Target, an integron-associated effector binding domain protein from Bacilli: MKFSIMATERTNNFTDPAIQAKITGLWEKNSEAVKKAAEKGTVIACVYHEYESNYQGDYAVSLCFEETEQADFDTEKYTWKKYPIDRRDAQGILTTWRQIWSEEENQQLQRRYSFDFEQYAPDGEVTIFIAIAESDKEQLFS

Starting nanobody: QVQLVESGGGLVQAEGSLRLSCLVSGDMFSLFTVGWYRQAPGKQREFVARISRTGSTDYADSVRGRFTISKDNSKKTLYLQMGSLQPEDTAVYYCRLSGPVDYWGQGTQVTVSS

The site includes a helical stretch of the target from Q20 to A38, the loop from R87 to Q91, the helical residues G92 and I93, and Y120 and P122 in a strand and a loop. Residues are numbered sequentially along each chain, without antibody numbering conventions. All structures and binding outcomes here are computed, not measured. Each variant is compared with the parent, meaning the best design so far, and its edits are kept only if it becomes the new parent.

Problem. How does the starting nanobody respond to D27Q in CDR1 together with P100L in CDR3?

Solution. Predicted affinity decreases. In the parent, binder D27 forms a salt bridge with target K35 and a hydrogen bond with target S31, while binder P100 rests against target I23 and W27. The variant cannot be placed reliably, so the lost charge, the lost proline ring or both could be responsible.

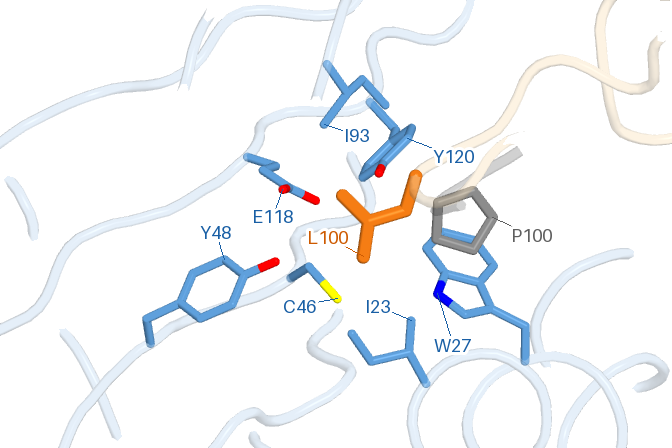
P100L near target I23 and W27, with the variant laid onto the parent's pose (old side chain gray, new orange, target residues blue). Throughout, dashed lines are the polar contacts of just the one model drawn; the description keeps to bonds found in a majority of the models.

Problem. What happens when V101I lengthens a CDR3 side chain by one carbon?

Solution. Computed binding goes up, and this variant becomes the parent. The valine touches target I23, whereas the isoleucine reaches target Q20. The longer nonpolar side chain may cover this helix better, even though binder V2 loses a backbone hydrogen bond to target E28.

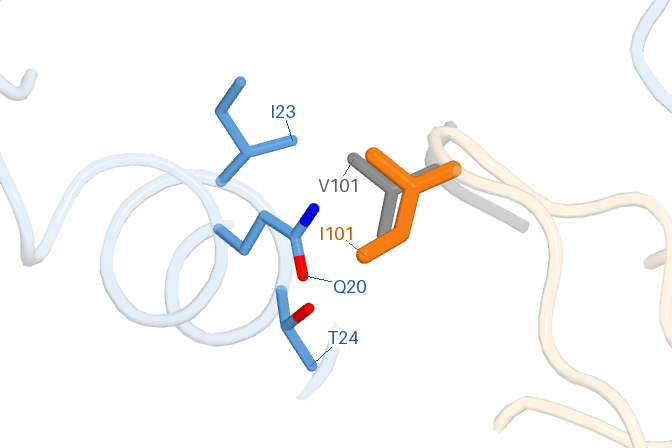
V101I with target Q20, I23 and T24.

Problem. How does G26A in CDR1 fare alongside Y103E in CDR3?

Solution. The pair is strongly disfavored by the calculation. Binder G26 only grazes target E28, while binder Y103 lies against target T24 and hydrogen-bonds to it. No dependable pose emerges for the variant. Alanine could restrict the loop and glutamate could be a poor substitute for the ring, but the two effects cannot be separated.

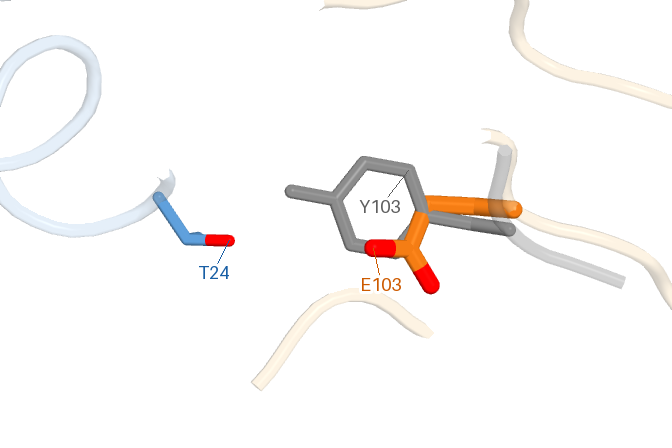
Y103E beside target T24.

Problem. What is the effect of two new aromatic rings, R53W in CDR2 and D102Y in CDR3?

Solution. They are predicted to diminish binding. The tryptophan keeps the arginine's hydrogen bond to the backbone of target P122 and also touches target G124. The tyrosine turns a glancing approach into close contact with target A90 through I93, including a hydrogen bond to the I93 backbone. Binder R96 stops packing against target A90, but overall the contacts do not explain the decline.

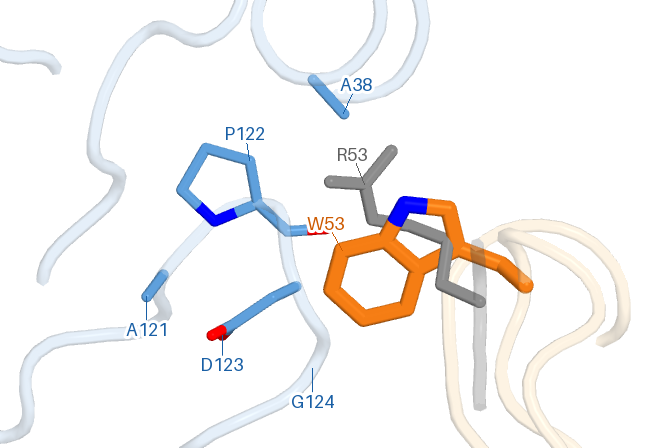
R53W with target A38 and A121 through G124.

Problem. What does V34G, in the binder's CDR1, do?

Solution. Computed binding goes down. Neither side chain touches the target consistently, yet other contacts shift: binder F32 leaves target Y120, binder P100 moves from target I23 to Y120, and binder I101 trades target Q20 for T24 and W27. The valine probably supports the loops from within the nanobody.

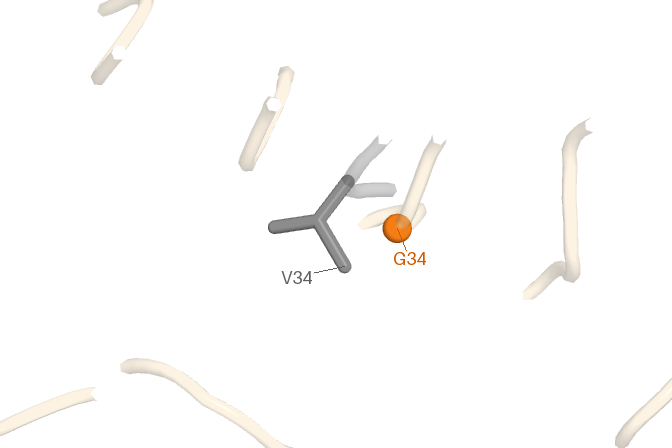
The binder's V34G, with no target residue near enough to draw.

Problem. How do R50W in CDR2 and P100M in CDR3 perform together?

Solution. Predicted affinity decreases sharply. In the parent, binder R50 touches target R87 and hydrogen-bonds to its backbone despite their like charges, and binder P100 meets target I23 and W27. The variant's placement is uncertain, leaving open whether the bulky tryptophan or the flexible methionine is the trouble.

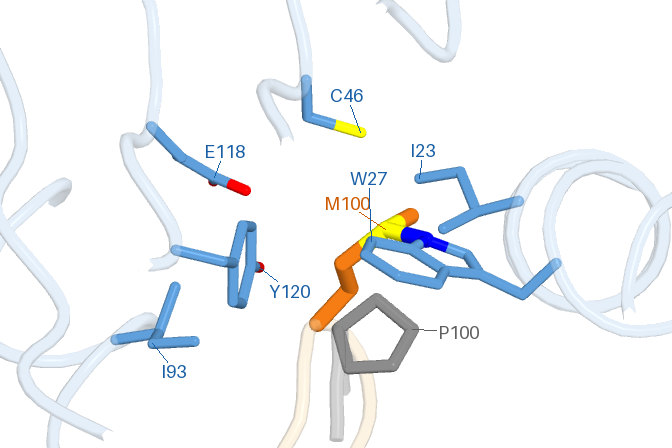
P100M near target I23, W27 and Y120.

Problem. What follows from T33D in CDR1 combined with R53K in CDR2?

Solution. Computed binding goes up greatly, and both edits enter the parent. The threonine merely brushes target G124, whereas the aspartate forms a salt bridge with target R87. The lysine stays against target P122 but hydrogen-bonds to the backbone of A121 instead. The new charge pair is an attractive explanation, though this variant alone cannot assign the credit.

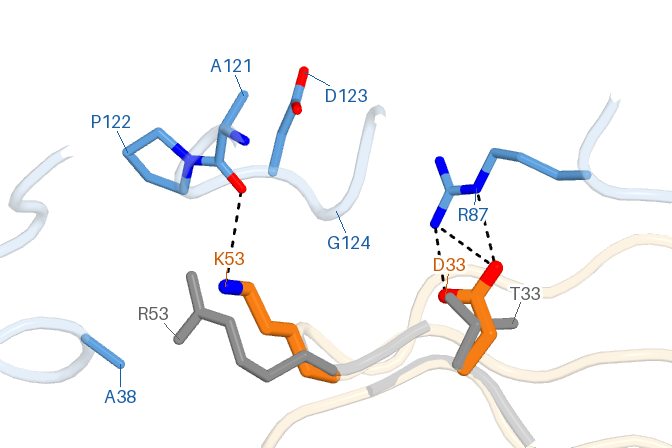
T33D and R53K with target R87, A121 and P122.

Problem. What if K53R restores the CDR2 arginine while P100L changes CDR3?

Solution. The combination is predicted to diminish binding greatly. The arginine regains its hydrogen bond to the backbone of target P122 and touches target A38. The leucine holds no lasting contact where proline meets target I23 and W27, and binder R96 loses its hydrogen bond to the backbone of target D89. These losses cast suspicion on the leucine.

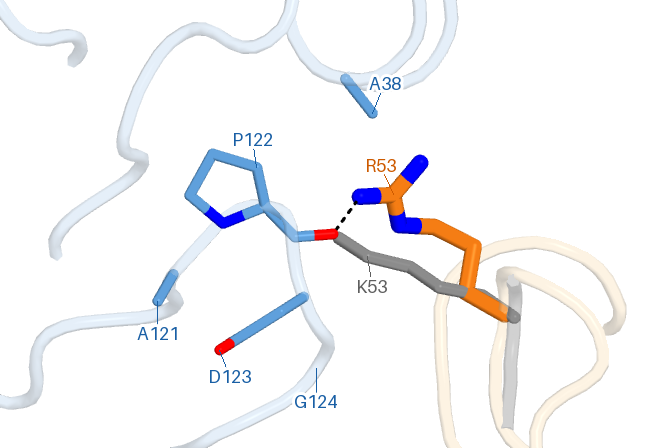
K53R with target A38, A121 and P122.

Problem. How does L31I in CDR1 behave with Y103S in CDR3?

Solution. Predicted affinity is essentially unchanged, so the parent stays. Isoleucine touches target V34 and K35 just as leucine does. Serine gives up the tyrosine's contact with target T24, while binder I101 gains one with target I23. The ring at binder position 103 seems dispensable, at least in this pairing.

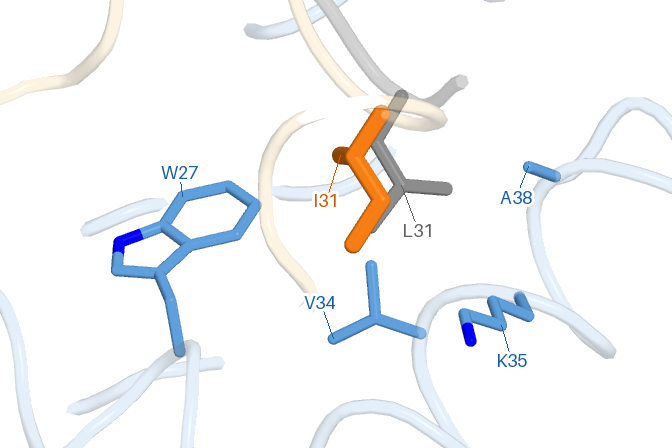
L31I with target V34 and K35.

Problem. What is the result of D33F in CDR1?

Solution. This single edit is strongly disfavored by the calculation. Phenylalanine cannot make the aspartate's salt bridge with target R87, and the model no longer settles on a trustworthy pose. Since the earlier threonine supports a pose without that bridge, the ring's bulk probably adds to the cost of losing the charge.

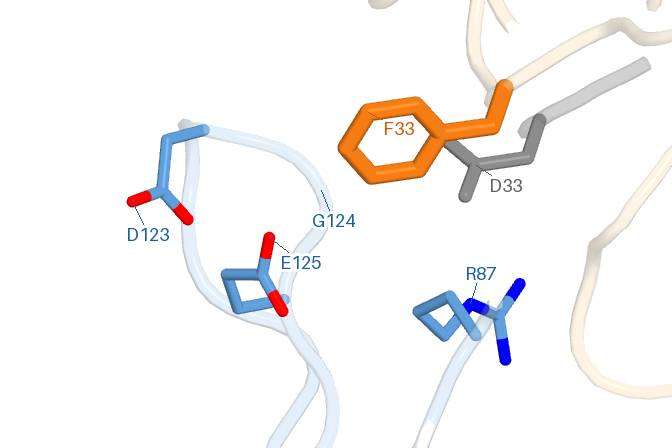
D33F near target R87 and D123 through E125.

Problem. How do two conservative CDR1 edits, M28L and F32Y, turn out?

Solution. Computed binding goes down steeply. Leucine keeps the methionine's contacts with target W27 and E28 and adds S31. Tyrosine keeps target W27 but loses the phenylalanine's contact with target Y120, and binder P100 shifts from target I23 to Y120. This patch may be sensitive to an added branch or hydroxyl, though neither edit is tested alone.

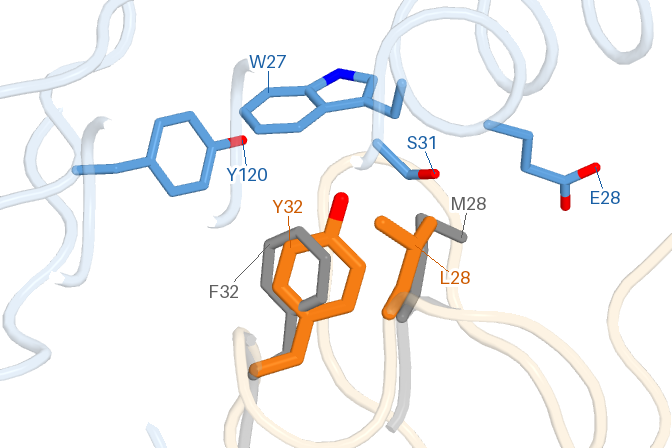
M28L and F32Y with target W27, E28, S31 and Y120.

Problem. What does P100F do by itself in CDR3?

Solution. It causes a large decrease in predicted affinity. Proline touches target I23 and W27, whereas phenylalanine touches target W27, V34 and Y120. Meanwhile binder M28, L31 and F32 lose target E28, V34 and W27, respectively. The large ring appears to displace CDR1 from its own contacts.

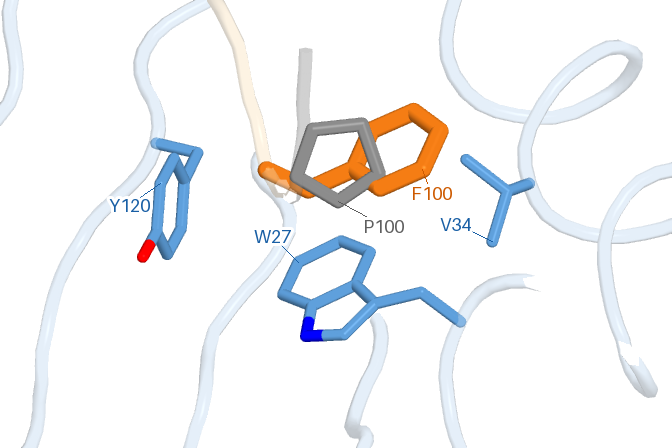
P100F with target W27, V34 and Y120, with the old binder laid onto the new pose.

Problem. How does the calculation treat Y59F in CDR2 with P100R in CDR3?

Solution. The pair is heavily disfavored. Binder residue 59 keeps its backbone hydrogen bond to target R88. The arginine retains target I23 and W27, touches I93, hydrogen-bonds to Y48 and forms a salt bridge with E118. These gains do not account for the result. Burying a charge or losing proline's rigidity may be costly, and the missing tyrosine hydroxyl could also matter.

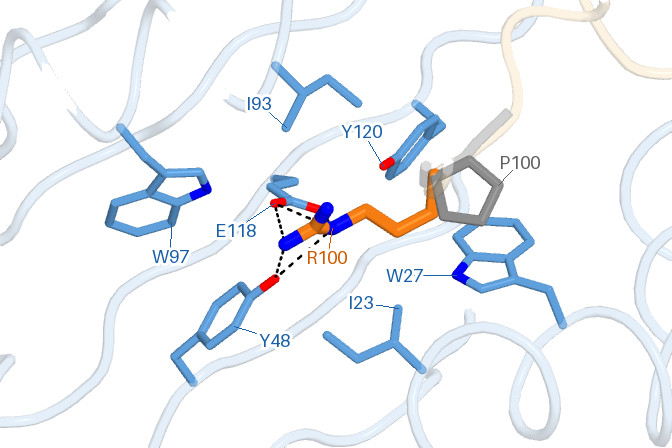
P100R with target I23, W27, Y48, I93 and E118.

Problem. What comes of the neighboring CDR2 edits D58G and Y59P?

Solution. Computed binding goes down markedly. Both the aspartate's salt bridge and the tyrosine's backbone hydrogen bond to target R88 disappear, and binder K53 stops packing against target P122. Glycine has no charge and proline has no backbone NH to donate, so either edit could loosen the hold on R88.

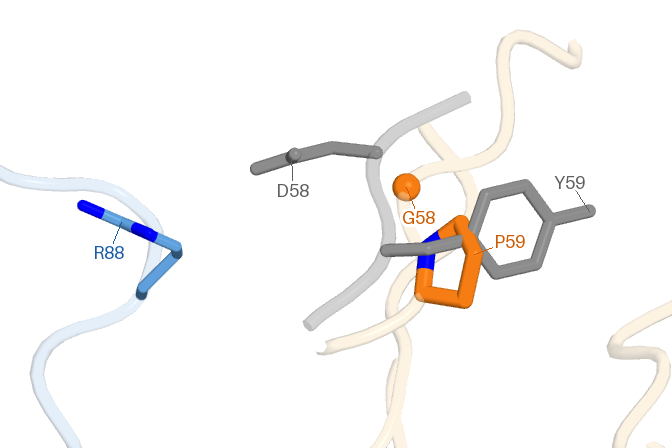
D58G and Y59P beside target R88.

Problem. What does K53R do on its own?

Solution. Predicted affinity stays about level, and the parent is retained. Arginine moves the hydrogen bond from the backbone of target A121 to that of P122 and adds contact with target A38. The two basic residues appear interchangeable, which points to T33D as the source of the earlier gain and to P100L as the source of the loss when paired with K53R.

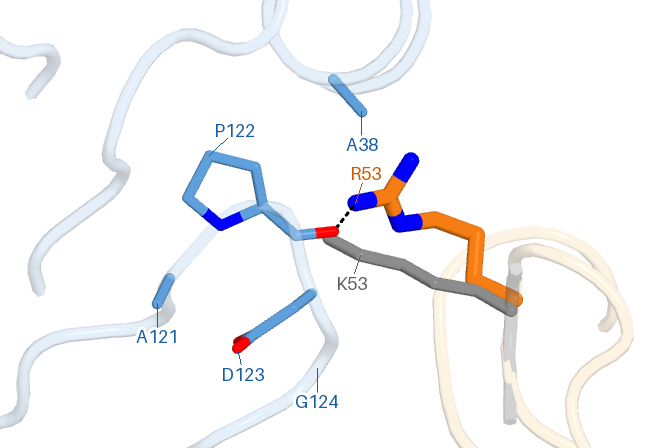
K53R with target A38, A121 and P122.

Problem. How does L31I in CDR1 fare when paired with G99Q in CDR3?

Solution. This variant is predicted to diminish binding. Isoleucine adds target A38 to V34 and K35, and glutamine presses against target I93, which glycine hardly reaches. However, binder F32, P100 and I101 lose target Y120, I23 and Q20, respectively. L31I is tolerated alongside Y103S, so a loop reshaped by the loss of glycine is the likelier cause.

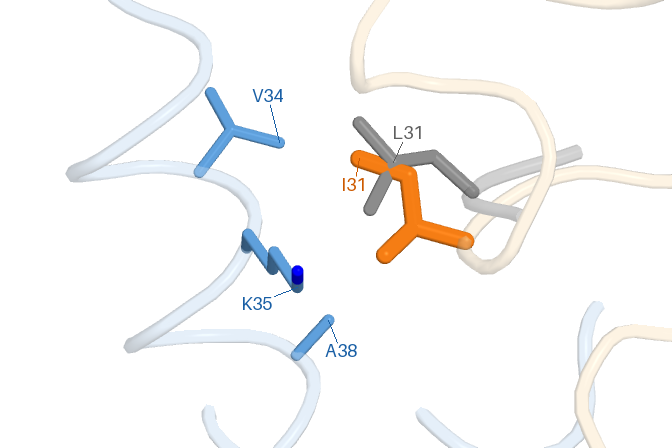
L31I with target V34, K35 and A38.

Problem. What happens when M28R puts a positive charge in CDR1?

Solution. Predicted affinity decreases dramatically. Methionine lies against target W27 and E28, but arginine only skims target S31 and forms no salt bridge with E28. Binder P100 and I101 also lose target I23 and Q20. The position seems to need nonpolar packing more than an opposite charge.

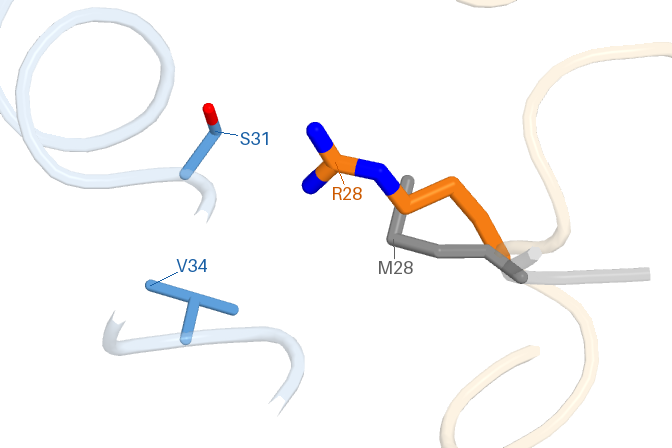
M28R near target S31 and V34, with the old binder laid onto the new pose.

Problem. What is the outcome of R50Y with K53R, both in CDR2?

Solution. The pair is favored by the calculation and becomes the parent. Tyrosine still lies against target R87 but removes the clash of like charges, while binder R53 touches target A38 and hydrogen-bonds to the backbone of target P122. Because K53R alone changes little, R50Y probably supplies the gain by relieving repulsion.

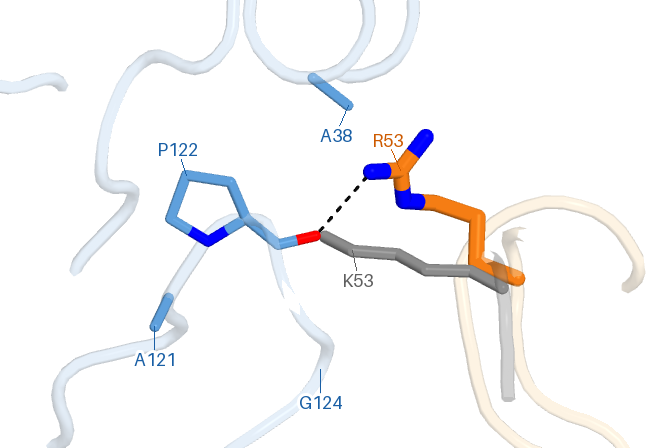
K53R with target A38, A121 and P122.

That variant is the best design overall, with a confidently modelled interface and predicted binding far above the start. It carries T33D, R50Y and V101I, with position 53 back at its original arginine.

Final nanobody: QVQLVESGGGLVQAEGSLRLSCLVSGDMFSLFDVGWYRQAPGKQREFVAYISRTGSTDYADSVRGRFTISKDNSKKTLYLQMGSLQPEDTAVYYCRLSGPIDYWGQGTQVTVSS

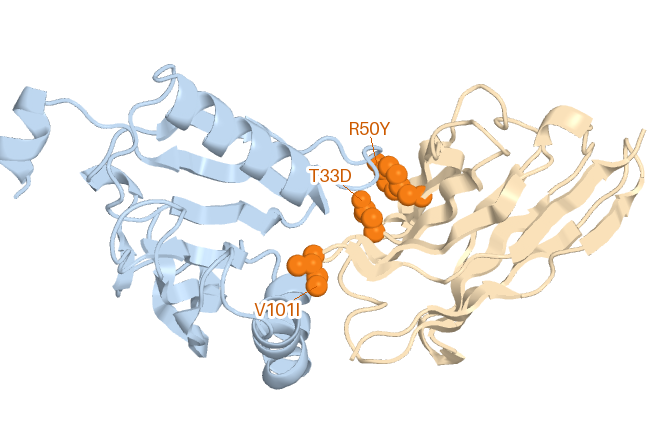
The final complex, with the target pale blue, the binder pale orange and side chains that differ from the start as orange spheres.

For the target's basic loop, the predictions favor acidic partners: binder D33 for target R87 and binder D58 for target R88, with the backbone hydrogen bond from binder residue 59 intact. Beside target R87, they prefer a neutral tyrosine to arginine at binder position 50. Binder Y37, R96 and W104 surround target A90 in the final model, although they are never varied.

For the helix around target W27, the predictions favor closely fitted nonpolar side chains: binder M28, F32, P100 and I101, with leucine or possibly isoleucine at 31. Binder position 53 accepts either arginine or lysine as a donor to the target backbone near P122.

The calculations argue against a bulky ring at binder position 33, arginine at 28, and removing the supporting side chain of binder V34, and they suggest keeping binder G99. Every variant that replaces binder P100 has lower predicted affinity, even when the replacement reaches more of the target.